The target is lumazine-binding protein.

Target sequence: MSDIQAIAAAIDGYFNLMYDVDDDRFREVFADACIVHGMRDGKHTVRSAAEFRDFIRSRPSPASMRSPRDEGIISIEQTAPDLAIAKVRVRNGQTGFIDHLVFHRIDGKWLVTTKAFHVAQVFPAGT

Starting minibinder sequence: MRKIRVTIVYQVRRGRVIIVLDSGVQFIRIIAPVDDPGEYRDVLRDVLEVLLANLRNARVVTIEAKAEDGRDEELRELAREIFSR

All structures and binding changes described here are computational predictions, not experimental observations.

The short version for R56W: likely no change in binding. R56 sits in a binder loop close to the target's R89, which carries the same positive charge. Tryptophan removes that pairing but finds no lasting contact of its own, so the repulsion may be minor or offset by something else. The starting design remains the reference, the best design so far and the one each new mutation is made on.

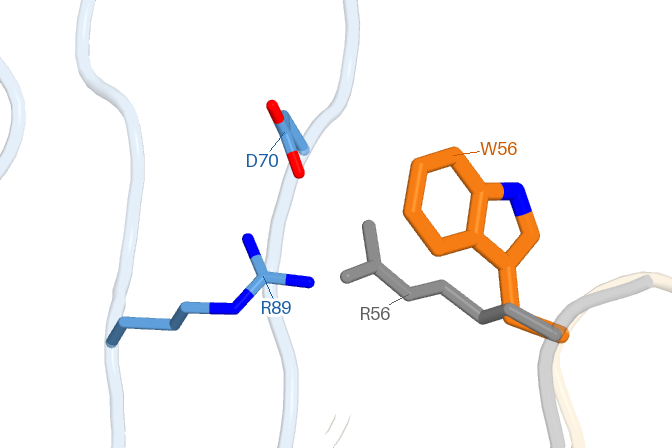
R56W near target D70 and R89, with the old side chain in gray, the new one in orange and target residues in blue. Only one of the repeated predictions is pictured each time, with dashes for its possible hydrogen bonds; a bond that most other predictions lack is treated as absent in the text.

Next to the reference, the I30E variant is predicted to bind far worse. I30, on the binder's third strand, rests against the target's I4 and I76, and with glutamate there the model cannot place the binder with confidence. The likely reason is that a carboxylate pays heavily to leave water, and two isoleucine side chains offer it no polar partner in return.

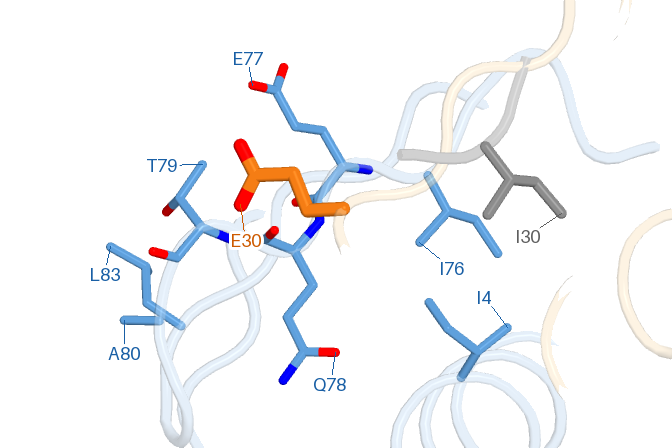
I30E laid onto the reference pose, with target I4, I76 and neighboring residues.

For F27M, the model expects binding to hold. Binder position 27, also on strand 3, only grazes the target's I73 and I74, whether it holds an aromatic ring or a flexible methionine. Such a marginal contact probably contributes little either way, and F27 stays.

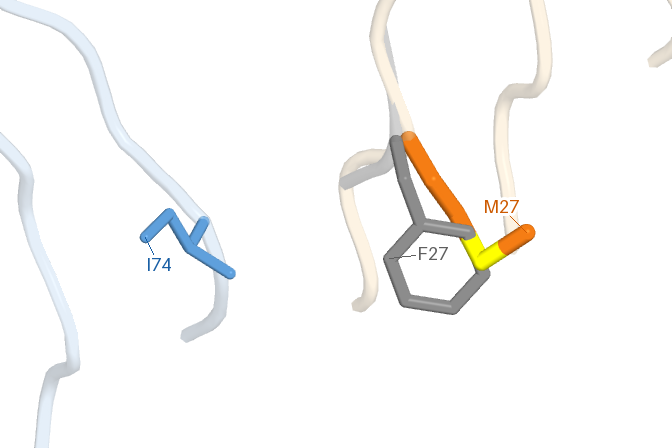
F27M beside target I74.

N54L likely leaves binding unchanged. Asparagine and leucine both lie against the target's I73 from the binder's first helix. Elsewhere, binder D46 loses its hydrogen bonds to target S2 and Q5, along with its packing against Q5. A better hydrophobic match at 54 may offset those losses, or neither change may matter much. The mutation is not kept.

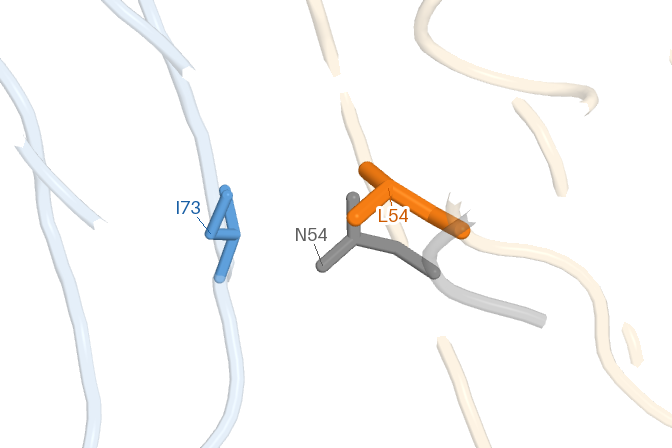
N54L beside target I73.

Compared with the reference, V50Y binds far worse in the model. V50, on binder helix 1, sits against Q5 and A8 of a target helix. Tyrosine reaches the same two residues, but the hydrogen bond from binder E49 to target Q5 disappears. The ring is probably too large for the space between the helices and disturbs how they meet.

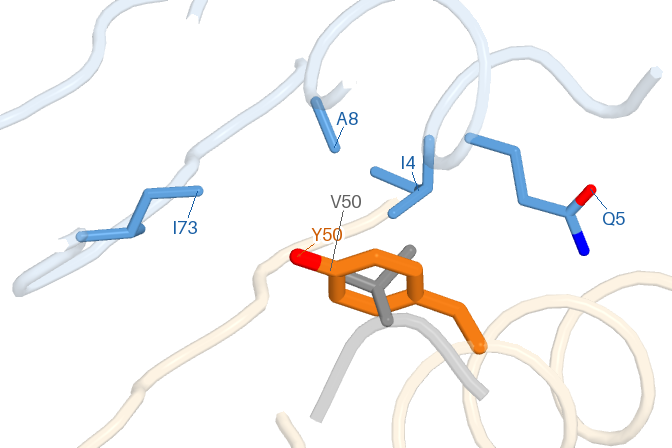
V50Y with target I4, Q5, A8 and I73.

For V50E, the model expects binding to fall sharply. Where valine gives a defined contact with target Q5 and A8, glutamate yields no reliable binding pose. Burying a charge between the helices is a plausible cause. Together with the tyrosine result, this suggests that binder position 50 needs a side chain that is both compact and nonpolar, and V50 stays.

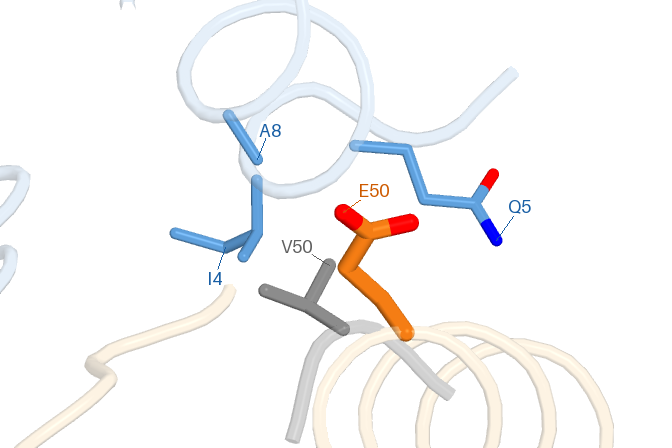
V50E with target I4, Q5 and A8.

The short version for I19V: likely better binding. Position 19 is on the binder's second strand, and neither isoleucine nor valine makes a consistent contact with the target, so the contacts do not explain the gain. Trimming one carbon might change how the binder packs internally. The I19V variant becomes the reference.

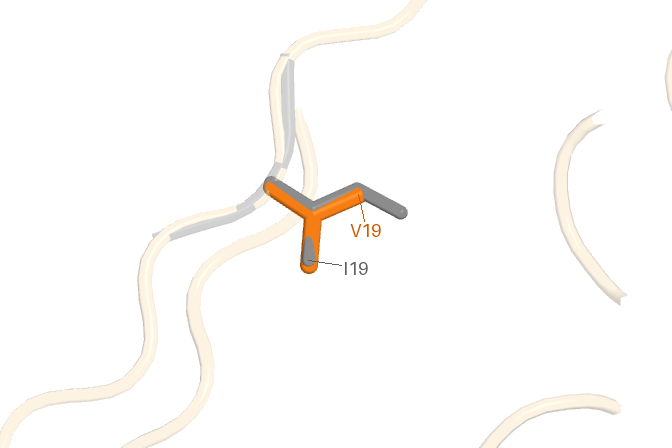
I19V, with no target residue close enough to be drawn.

Against this new reference, Y40L is predicted to bind better. It replaces an aromatic residue on binder helix 1 with a smaller aliphatic one, and neither engages the target in a sustained way. Leucine generally favors helices more than tyrosine does, so the benefit may come through the binder's own fold, though no contact confirms it. Y40L is carried forward with I19V.

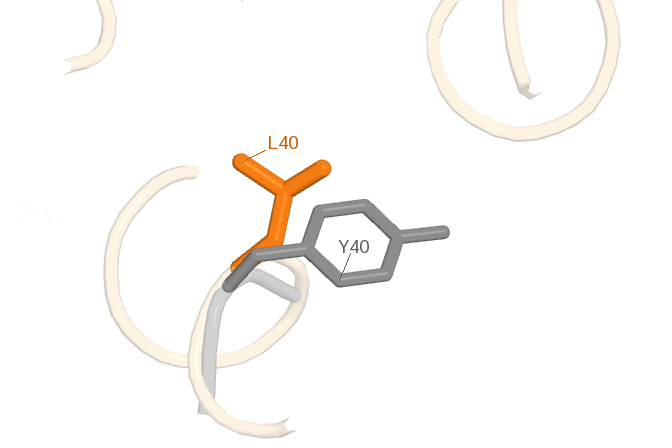
Y40L, with no target residue within drawing range.

With I28Y, the model expects a large drop in binding. I28, on binder strand 3, leans on the target's I73, while tyrosine touches both I73 and I74. Reaching more of the target does not guarantee a better fit: the bulky ring and its polar hydroxyl may suit this hydrophobic spot less well than a compact, branched side chain. I28 is retained.

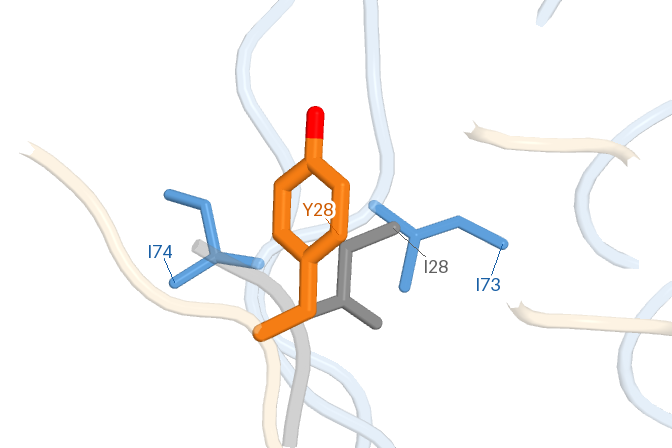
I28Y with target I73 and I74.

F27Y likely makes no difference to binding. Adding a hydroxyl to the binder's ring leaves the same glancing contact with target I73 and I74. Phenylalanine, methionine and tyrosine all appear acceptable here, as would be expected at the rim of an interface. The reference keeps F27.

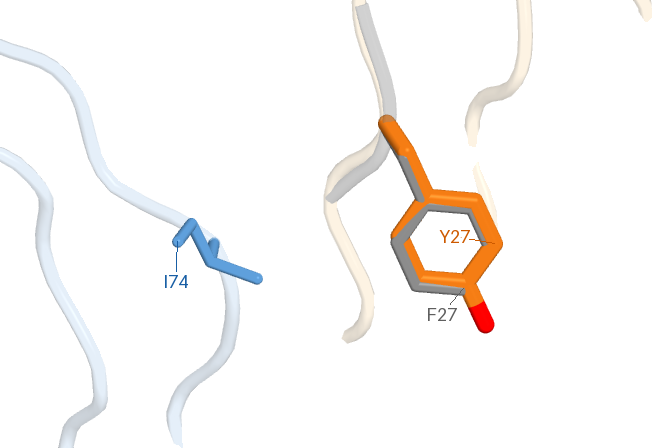
F27Y beside target I74.

Next to the reference, the I30P variant has far weaker predicted binding. Isoleucine's contact with target I4 and I76 gives way to a complex that the model cannot settle on. Proline lacks a backbone NH and fits poorly in a regular strand, and here it falls between binder R29 and I31, which both hydrogen bond to the target's backbone. It probably spoils both the strand pairing and the side-chain packing.

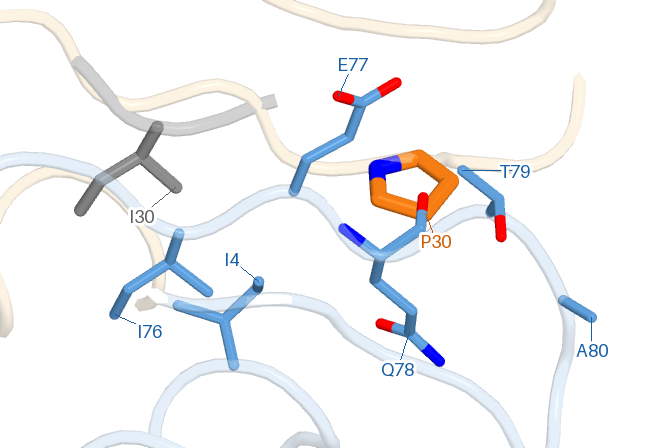
I30P laid onto the reference pose, with target I4 and I76 through A80.

For R29K, binding is expected to stay level. Binder R29 pairs with the target's I74 and I76 through backbone hydrogen bonds, and lysine makes the same ones. These bonds do not involve the side chain, and the swap preserves the positive charge, which likely explains the tolerance. R29 stays.

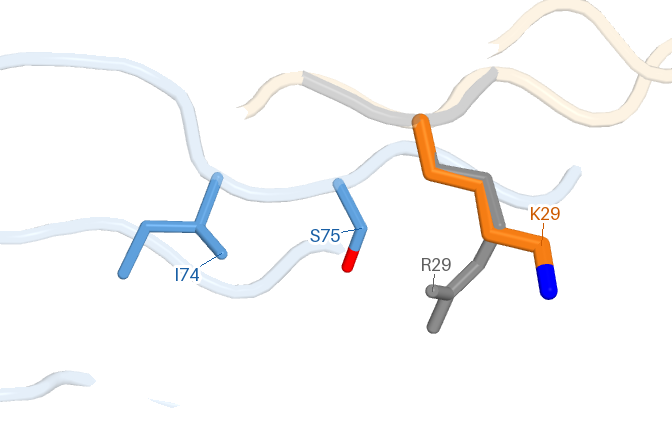
R29K with target I74 and S75.

The short version for L40M: likely no change. Methionine, like the leucine it replaces on binder helix 1, has no persistent contact with the target. Both are nonaromatic, hydrophobic and comfortable in helices, which fits the idea that this position acts through the binder's fold. The reference keeps L40.

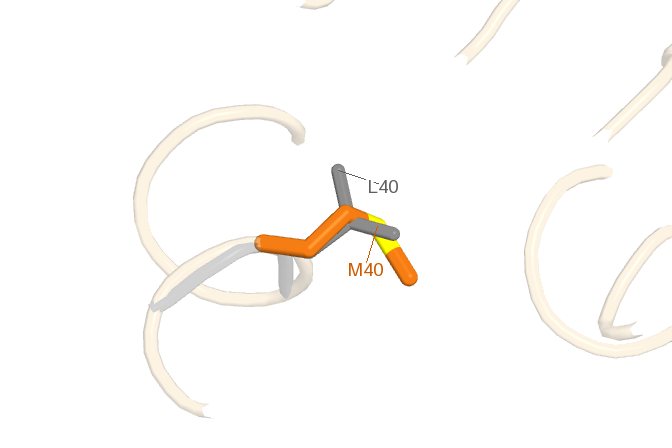
L40M, with no target residue near enough to show.

The I31V variant and the reference bind about equally well in the model. On binder strand 3, valine keeps the backbone hydrogen bonds to target I76 and Q78 and still rests against target E77. Both side chains are beta-branched and well suited to strands, and isoleucine's extra carbon seems to add little. The mutation is not carried forward.

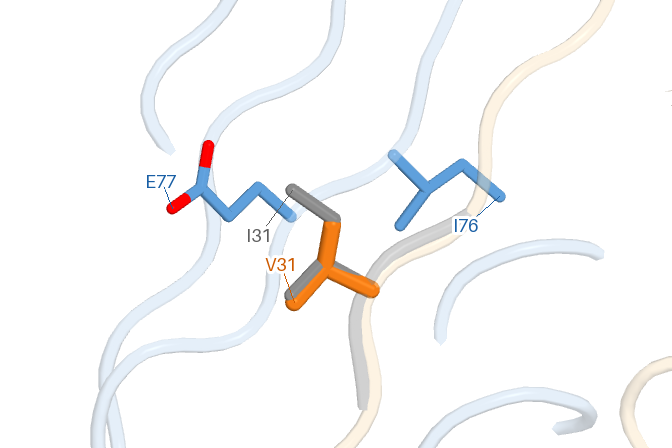
I31V with target I76 and E77.

For I4A, the model expects binding to rise. This is the binder's own I4, on its first strand, and it has no stable target contact before or after the mutation. Elsewhere, binder D46 regains a hydrogen bond to target Q5 that is present in the starting design but missing from the reference. The smaller side chain may let the fold settle differently, although the link is indirect and that bond need not be the cause. I4A joins I19V and Y40L in the reference.

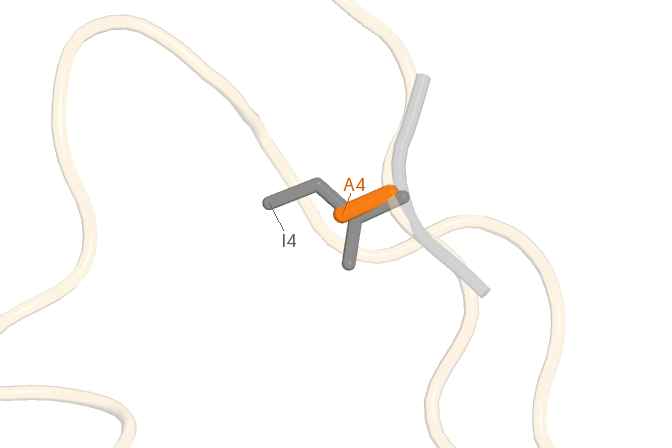
I4A on the binder, with no target residue close enough to be drawn.

D46E likely leaves binding where it is. Aspartate on binder helix 1 both touches and hydrogen bonds to target S2 and Q5, whereas the longer glutamate keeps only the packing against Q5. Meanwhile, binder P33 and V43 come into contact with target S2, and binder D35 forms a hydrogen bond to the backbone of target M1. The losses and gains around the target's N-terminus may roughly cancel, and D46 stays.

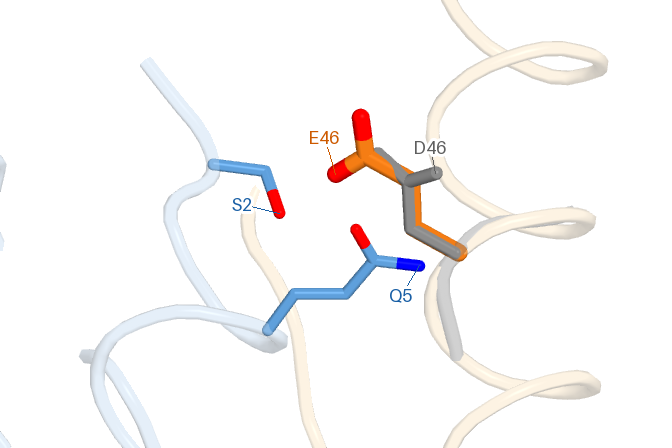
D46E with target S2 and Q5.

Relative to the reference, I30M is predicted to bind worse. Methionine still lies against target I4 and I76, but binder A32 loses its contact with target I4. The penalty is milder than with glutamate or proline, probably because methionine is both hydrophobic and compatible with a strand. Its flexible, unbranched chain nonetheless seems to fit less snugly than isoleucine, so I30 is kept.

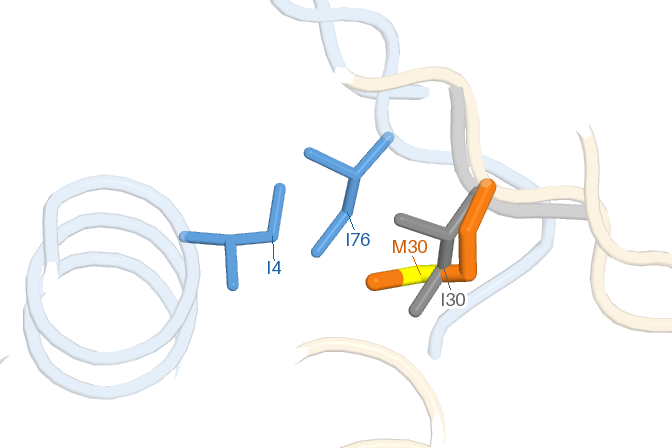
I30M with target I4 and I76.

The best design overall is I4A/I19V/Y40L, which is predicted to bind far better than the starting design.

Final sequence: MRKARVTIVYQVRRGRVIVVLDSGVQFIRIIAPVDDPGELRDVLRDVLEVLLANLRNARVVTIEAKAEDGRDEELRELAREIFSR

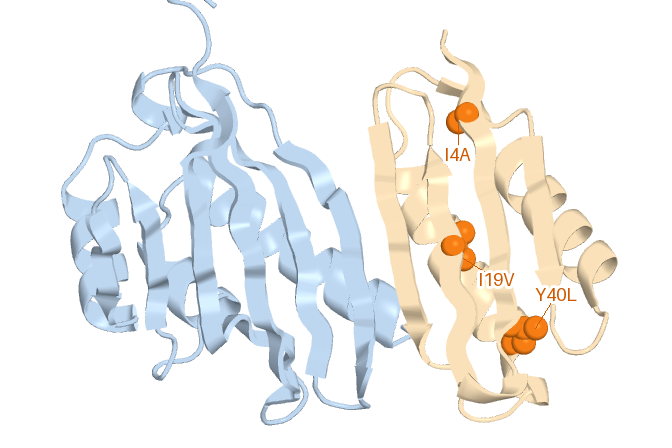
The whole final complex, with the target in pale blue, the binder in pale orange and the side chains of I4A/I19V/Y40L as orange spheres.

The predictions favor a binder that lays a strand alongside the target's I74 to Q78 segment and sets a helix against the target's I4, Q5 and A8. On the strand, binder positions 29 and 31 supply the backbone hydrogen bonds and accept the conservative swaps R29K and I31V. The most sensitive binder side chains are I28 against target I73, I30 against target I4 and I76, and V50 against target I4, Q5 and A8. Among the residues tried, each does best with a compact, beta-branched hydrophobic one. Binder A32 and V47 add packing on target I4, and binder P33 on target Q78, though no variant tests them.

The polar edge looks more forgiving. In the final design, binder D46 hydrogen bonds to target S2 and Q5, binder E49 to target Q5, and binder R56 forms a salt bridge with target D70 while remaining near target R89. The mutations tried at binder positions 27, 46, 54 and 56 barely move predicted binding. The predicted gains come from smaller side chains at binder positions 4, 19 and 40, none in regular contact with the target, so the fold behind the interface deserves attention too. The changes to avoid in the binder are a negative charge at 30 or 50, a large ring such as tyrosine at 28 or 50, proline within the pairing strand and, less severely, methionine at 30.